# Substitutions in a minibinder against a TetR family regulator

A tryptophan, the bulkiest of the amino acids, stands out in a mostly helical site on a TetR family transcriptional regulator from Gammaproteobacteria. This site was the target of a 64-residue minibinder with three helices. All structures and binding outcomes described here were predicted by computation, and none came from an assay.

Target sequence: MPAPKHTIAEQEKLILDAAAQCILDTSLIDFKMSAIAKKAGLSMGSVYKHIQSKEDVLVALSVRLDSQASNVIRFILALPYSLPAKIVAINLVSQESMYIYSFSYQLLTMISSRDLLAKASDKWLAKLSLVSTEIRFQFQDALREAVGSEELLCEEEEKEALIEEFMLLHWAVNIGSPQILNHPHETHINEAKVNVNVPLTLGHPLMRATIRMTNCYPWKYPVTRKELSEIEQVLIKNDLR

Starting binder: MVTITYEEFRKRVGDYDDDDEDDFDKLIDLYLRAFRGFVKENGLEGLSNREAYIEFLFFYRMFI

In silico complex, binder last:
């Protein structure tokens, strides 16, 4: 047998790139495993070594999206700004920089289904668990450091509960926001900008609300629009906005 | 029951695409601590590892 043209990792990349394109050409529902194989230039047997079902495709692409988001979050959290401002500033990142594809928010919503997850392979569930944990710990570790440095003012015995509460609130808003912003509404927000690919502005009602809810927490210094504007310029400079 | 070991989990996740094995191993260790803590805090010791995986993902997955 001649040497394989691609390593296992390279084959996996080809398959996932082909899968994303097949979804773009059809939909998250209508794509076909055989079309993935054809577009990747691989046999069905080779494809099935990496992804065993359509559910595996969806979970595998979600791992890719979350890995991209994890890298962007790591970059922002390392910037020399206050932690609450960095957390709010994540909302200023463009969709394509955070999550790559136009279908990504719909995909991430779909994989919140227990029924879908139950049909994915152990391999892809493990990979999704790993990247999800990485993202969660980046926020937890940053928030724990903020308590230790008195940037977030909190008694030690209440620290973990406060951190979990803060993360849960932001997570709930971030899950809901793309669905509302993509929905055809009769509201002022809807008429102004129904395009998830355009990053939020500092004046956007969701940004104003996020700043208010963040500033309800016991930060030593509140998030200001001035500091957010400085972070926004860093994001533009780094092609994240 | 929480029976999954580091070696078993690493085998399921598979390969390294990069040479930074130490950072990957640290992430797996962090995951296993979080996973085992979640199982204990929620009384899920009677589930299989796969069932507990799904519960962990369902309730703790962050979406940014």
């Amino acid at each position: 047998m001649p040497a394989p043209k691609h390593t296992i990792a390279e084959q996996e990349k080809l398959i996932l790139d082909a899968a994303a394109q097949c979804i773009l050409d059809t939909s998250l529902i209508d794509f076909k495993m055989s079309a993935i194989a054809k577009k990747a230039g691989l046999s069905m047997g080779s494809v099935y070594k990496h992804i065993q079902s359509k559910e595996d495709v969806l979970v595998a692409l979600s791992v890719r999206l979350d890995s991209q988001a994890s890298n962007v979050i790591r970059f922002i959290l390392a910037l020399p700004y206050s932690l609450p401002a960095k957390i709010v500033a994540i909302n200023l990142v463009s969709q394509e920089s955070m999550y790559i594809y136009s279908f990504s928010y719909q995909l991430l919503t779909m994989i919140s289904s227990r029924d879908l997850l139950a049909k994915a392979s152990d391999k892809w569930l493990a990979k999704l668990s790993l990247v999800s944990t990485e993202i969660r710990f980046q926020f937890q570790d940053a928030l724990r450091e903020a308590v230790g440095s008195e940037e977030l003012l909190c008694e030690e015995e209440e620290k973990e509960a406060l951190i979990e509460e803060f993360m849960l609130l932001h997570w709930a808003v971030n899950i809901g926001s793309p669905q509302i912003l993509n929905h055809p509404h009769e509201t002022h927000i809807n008429e102004a900008k129904v395009n998830v690919n355009v990053p939020l502005t500092l004046g956007h009602p969701l940004m104003r609300a996020t700043i208010r809810m963040t500033n309800c927490y016991p930060w030593k210094y509140p998030v200001t629009r001035k500091e957010l504007s400085e972070i926004e310029q860093v994001l533009i400079k780094n092609d994240l906005r | 029951m929480v029976t999954i070991t580091y070696e078993e989990f690493r085998k399921r996740v598979g390969d390294y695409d990069d040479d930074d094995e130490d950072d990957f191993d640290k992430l797996i260790d962090l995951y296993l601590r979080a996973f085992r803590g979640f199982v204990k805090e929620n009384g899920l010791e009677g589930l299989s590892n796969r069932e507990a995986y799904i519960e962990f993902l369902f309730f703790y997955r962050m979406f940014i």

Each variant carried substitutions in the binder and was compared with the parent sequence, the best design up to that point. Substitutions were carried forward only where stated.

## 1. R10A

R10A, in helix 1, greatly reduced predicted binding. The arginine had made no consistent contact with the target, yet the variant could not be placed reliably. The contacts did not explain this loss.

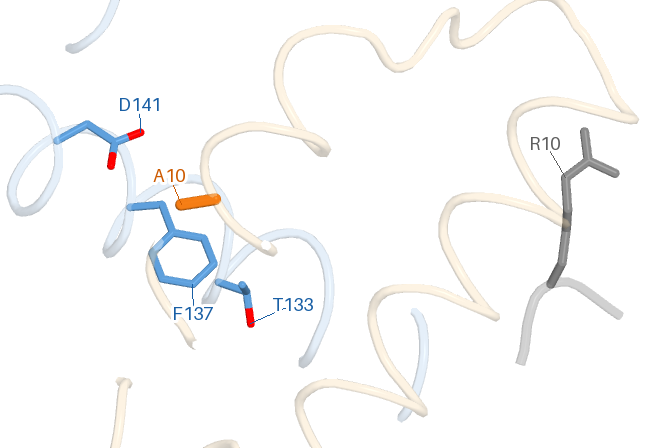
R10A overlaid on the parent pose near target T133, F137 and D141, with the old side chain gray, the new one orange and target residues blue. Throughout, dashed lines are the polar contacts of just the one model drawn; the text counts only contacts that most of the models share.

## 2. L57S+Y60W

The helix 3 variant L57S+Y60W scored far below the parent sequence. L57 had rested against target L125, L128 and S129, and Y60 against target R136, but no dependable binding geometry remained. Either the loss of a hydrophobic leucine or the bulk of tryptophan could have been responsible.

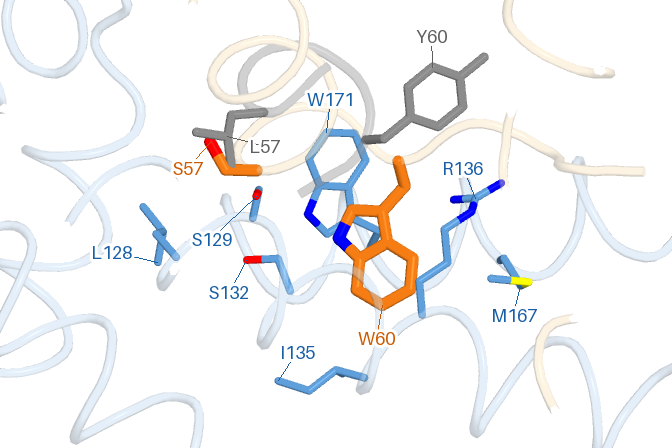
L57S+Y60W with target residues including L128, S129, R136 and W171.

## 3. L57G+R61Y

L57G+R61Y was predicted to impair binding severely, and the binder's position became uncertain. R61, in helix 3, had formed a salt bridge with target D66, touched I111 and made a backbone hydrogen bond to W171. Tyrosine lacks that positive charge, while glycine offers no side chain and tends to destabilize helices, so both may have contributed.

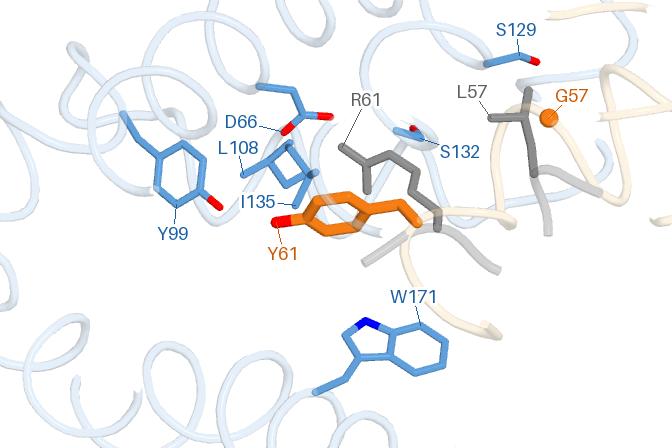
L57G+R61Y overlaid on the parent pose near target D66, S129, S132 and W171.

## 4. R61Q+I64F

Predicted binding was essentially unchanged by R61Q+I64F. Glutamine kept the backbone hydrogen bond to target W171 but lost D66 and I111. At the binder's C terminus, phenylalanine added target I90 and I135 to the existing partners I73, Y99 and F139. The extra packing may have offset the missing salt bridge.

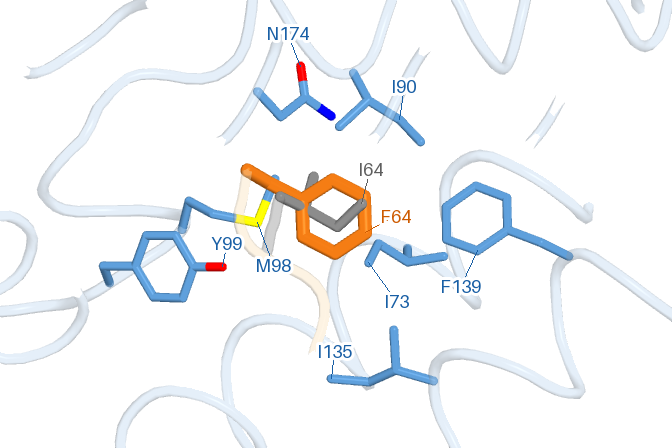
I64F among target I73, I90, Y99, I135 and F139.

## 5. R10A+Y60A

With R10A+Y60A, the modelled interface improved greatly, and this variant became the parent sequence. Where Y60 had leaned on target R136, alanine only grazed the surface, and the binder shifted. A10 met target F137, while binder Y6 gained a hydrogen bond to target T133 and packing against T133 and R136. Helix 1 gave up contacts with target D122, A126 and K127.

Because R10A alone had scored poorly, removing the tyrosine probably allowed the new arrangement. Whether Y60A would have sufficed alone was not tested.

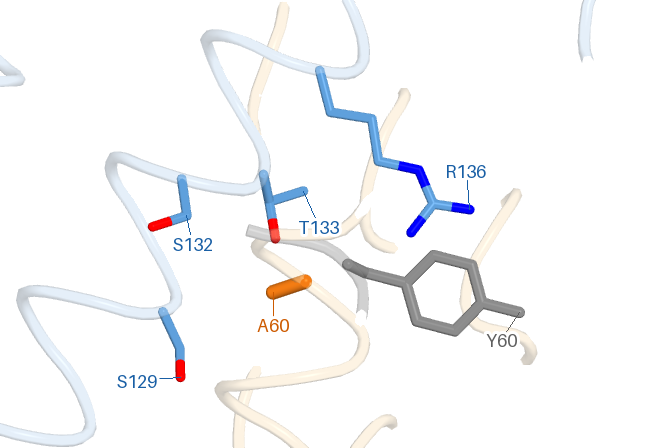
Y60A facing target S129, S132, T133 and R136.

## 6. Y6E

Y6E sharply reduced predicted binding, leaving no reliable model of the complex. Glutamate might have been expected to pair with target R136, but it apparently could not replace the tyrosine's ring packing and hydrogen bond to target T133.

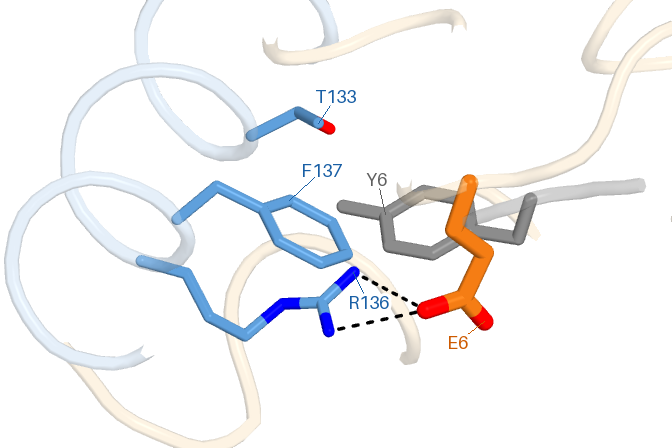
Y6E beside target T133, R136 and F137.

## 7. F63I

F63I, in the C-terminal loop, scored far below the parent sequence. In the shifted pose, F63 had nestled among target R136, E164, M167, L168 and W171. Isoleucine merely brushed W171, suggesting that a shorter, branched side chain could not span this patch.

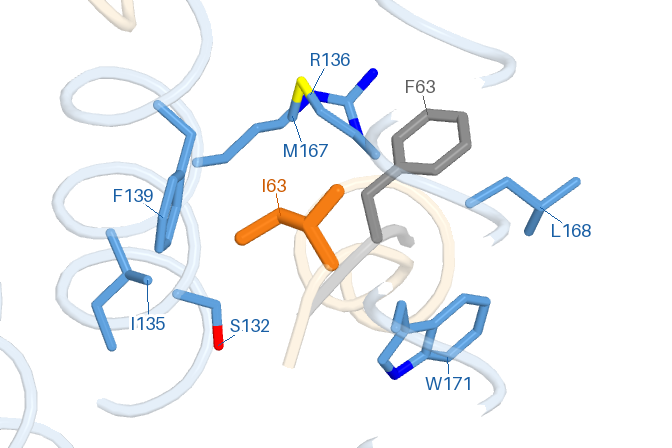
F63I with target residues including R136, M167, L168 and W171.

## 8. G14Q+R50K

G14Q+R50K was predicted to improve binding, and both substitutions were carried forward. In helix 1, G14 had scarcely reached target F137, whereas glutamine lay against both E134 and F137. In helix 3, K50 preserved the arginine's contact with target A118, hydrogen bond to the A120 backbone and salt bridge with D122, and also reached L125. Both positions added packing, so neither could be credited alone.

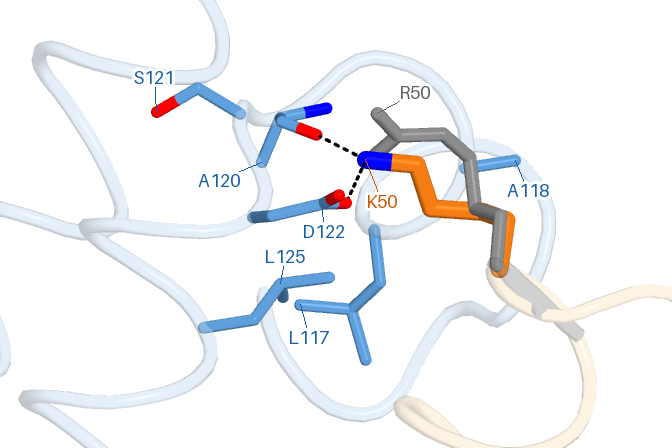
R50K near target A118, A120, D122 and L125.

## 9. Y16I+E55T

The modelled interface deteriorated badly with Y16I+E55T, and the binder had no well-defined placement. The loop residue Y16 had covered target L130 and V131, and E55 in helix 3 had paired with target R114. The effects of losing the ring and losing the charge could not be separated.

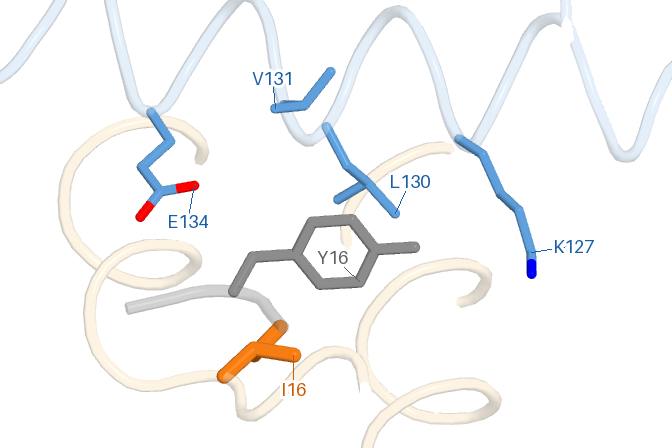
Y16I overlaid on the parent pose near target K127, L130, V131 and E134.

## 10. E55D

Predicted binding was reduced by E55D. The salt bridge with target R114 survived, and binder I54 and A60 even gained contacts. Aspartate is one methylene shorter and may have formed the pair less favorably, but the contacts themselves showed no cause.

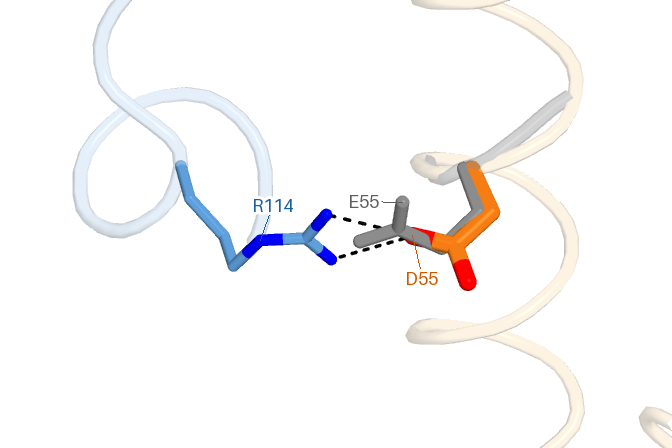
E55D opposite target R114.

## 11. F58Y

F58Y, in helix 3, scored about level with the parent sequence. The ring still lay against target S112, R114 and L117, and tyrosine added hydrogen bonds to the backbone of S112 and R114. These may only have repaid the cost of removing water from the hydroxyl group.

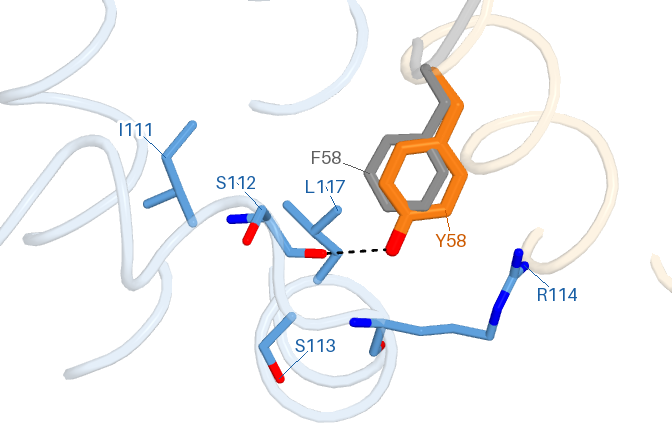
F58Y beside target S112, R114 and L117.

## 12. D18I

D18I, in the loop after helix 1, improved predicted binding and entered the parent sequence. Aspartate had touched target V63 and formed a salt bridge with K127, but it also sat near the negatively charged target E12. Isoleucine packed against target K127 and L130 instead. Relief of repulsion and new hydrophobic contact plausibly outweighed the lost ion pair.

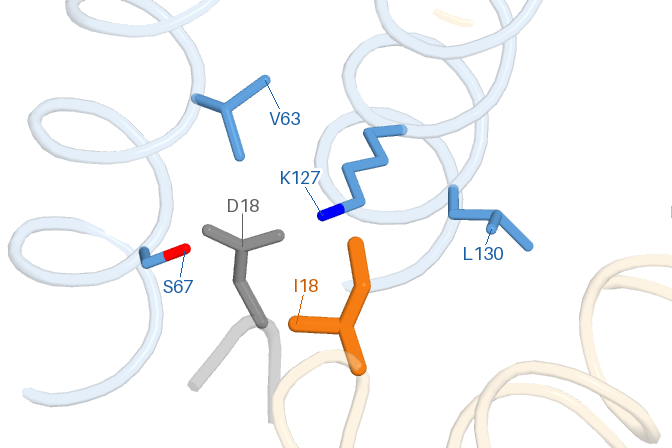
D18I with target V63, S67, K127 and L130.

## 13. L27F+I64L

L27F+I64L scored below the parent sequence. Position 27, in helix 2, still met target L130, and position 64 still met target S132, I135 and R136. Packing around target L130 was rearranged, with binder V13 and Y16 gaining contact as I18 lost it, but this exchange did not clearly explain the decline.

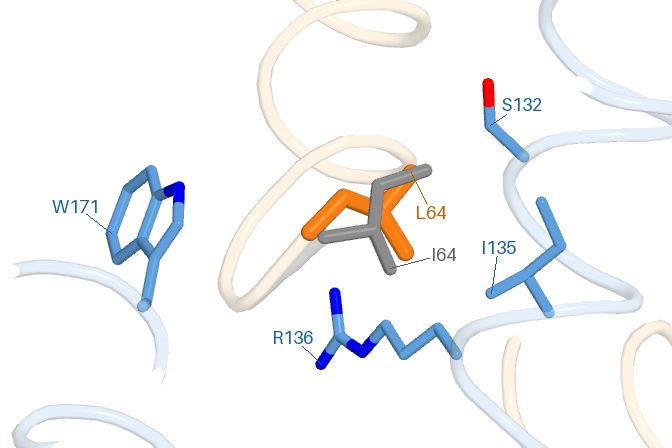
I64L near target S132, I135, R136 and W171.

## 14. Y31R

The helix 2 substitution Y31R was predicted to impair binding. Tyrosine had lain over target A126 and S129, whereas arginine contacted A126 and L130. Among other changes, binder I18 parted from target K127, and binder Y53 from target D122. A flat ring may have suited these small target side chains better than a flexible, charged chain did.

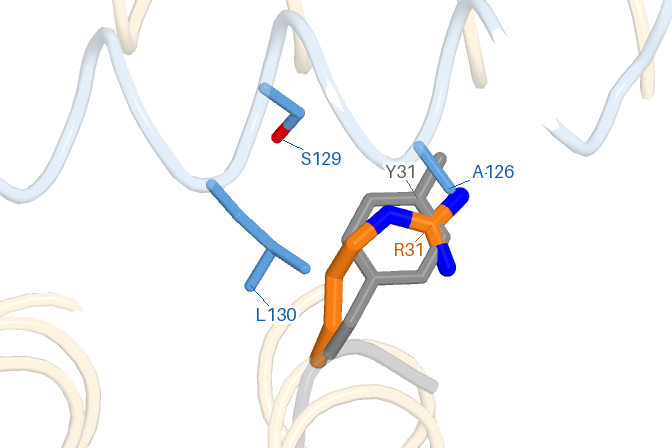
Y31R facing target A126, S129 and L130.

## 15. L57N+F63V

With L57N+F63V, the modelled interface deteriorated. Asparagine formed a hydrogen bond to target S129 but placed a polar amide beside L125 and L128. Valine touched target I135 and R136 without reaching E164, M167, L168 or W171, and binder R61 lost its salt bridge with target D66. Poorer hydrophobic packing at either position could have contributed.

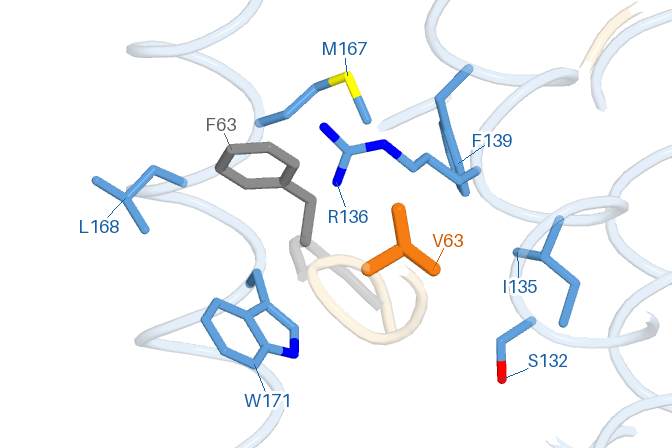
F63V with target residues including I135, R136, M167 and W171.

## 16. R61H

R61H greatly reduced predicted binding. Histidine kept the hydrogen bond to target S132 but lost the D66 salt bridge and L128 contact, as might be expected of a shorter, mostly neutral side chain. Binder F63 and I64 also lost packing. Losing the same bridge had been tolerated in variant 4, although in the earlier pose and alongside I64F.

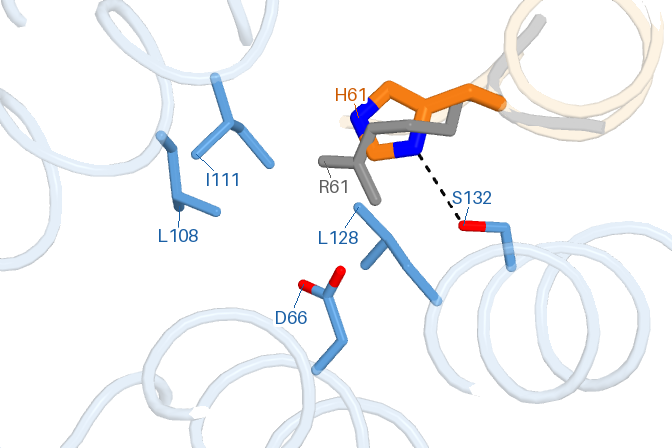
R61H near target D66, L128 and S132.

## 17. Q14Y+R61W

Q14Y+R61W scored far below the parent sequence. Y14 touched target F137 and Q138 but lacked the glutamine's hydrogen bond to the E134 backbone. W61 gained packing against target I111, S112 and L117 but could not form the D66 salt bridge, and binder M62 and F63 both lost contact with target W171. The added aromatic surface apparently did not compensate.

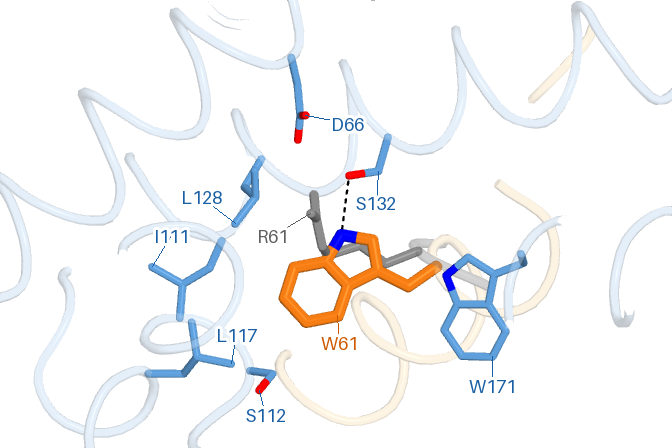
R61W among target D66, I111, S112, L117, L128, S132 and W171.

## What the predictions favor

The best design was variant 12, which carried R10A+G14Q+D18I+R50K+Y60A. It scored far above the starting binder, and its interface was predicted with confidence.

Final binder: MVTITYEEFAKRVQDYDIDDEDDFDKLIDLYLRAFRGFVKENGLEGLSNKEAYIEFLFFARMFI

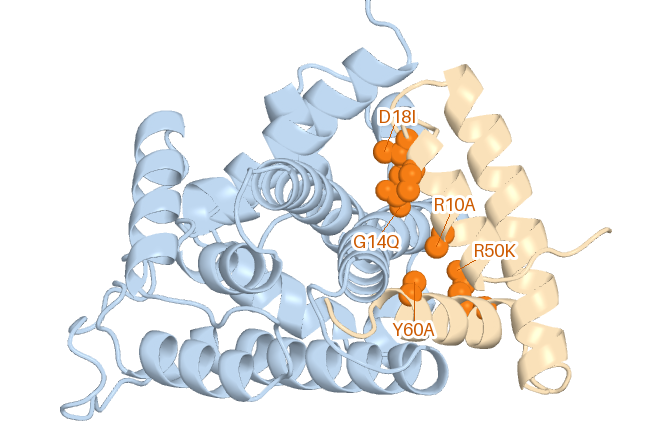
The final complex, with the target pale blue, the binder pale orange and side chains that differ from the start shown as orange spheres.

Along binder helix 3, the predictions favor hydrophobic packing flanked by salt bridges. I54, L57 and an aromatic residue at 58 cover the surface around target L117 and L128. A positive side chain at 50, glutamate at 55 and arginine at 61 pair with target D122, R114 and D66, respectively. A small residue is favored at 60, at least together with A10, and phenylalanine at 63 reaches the patch around target W171.

Elsewhere, the favored binder sets Y6 against target T133 and R136, A10 and Q14 against target F137, a hydrophobic residue at 18 beside target L130, and Y31 over target A126 and S129. The predictions argue against charged replacements for Y6 or Y31, small or polar residues at 57 (tried only in pairs), smaller aliphatic residues at 63, shortening E55, and exchanging R61 for a ring that cannot form its salt bridge.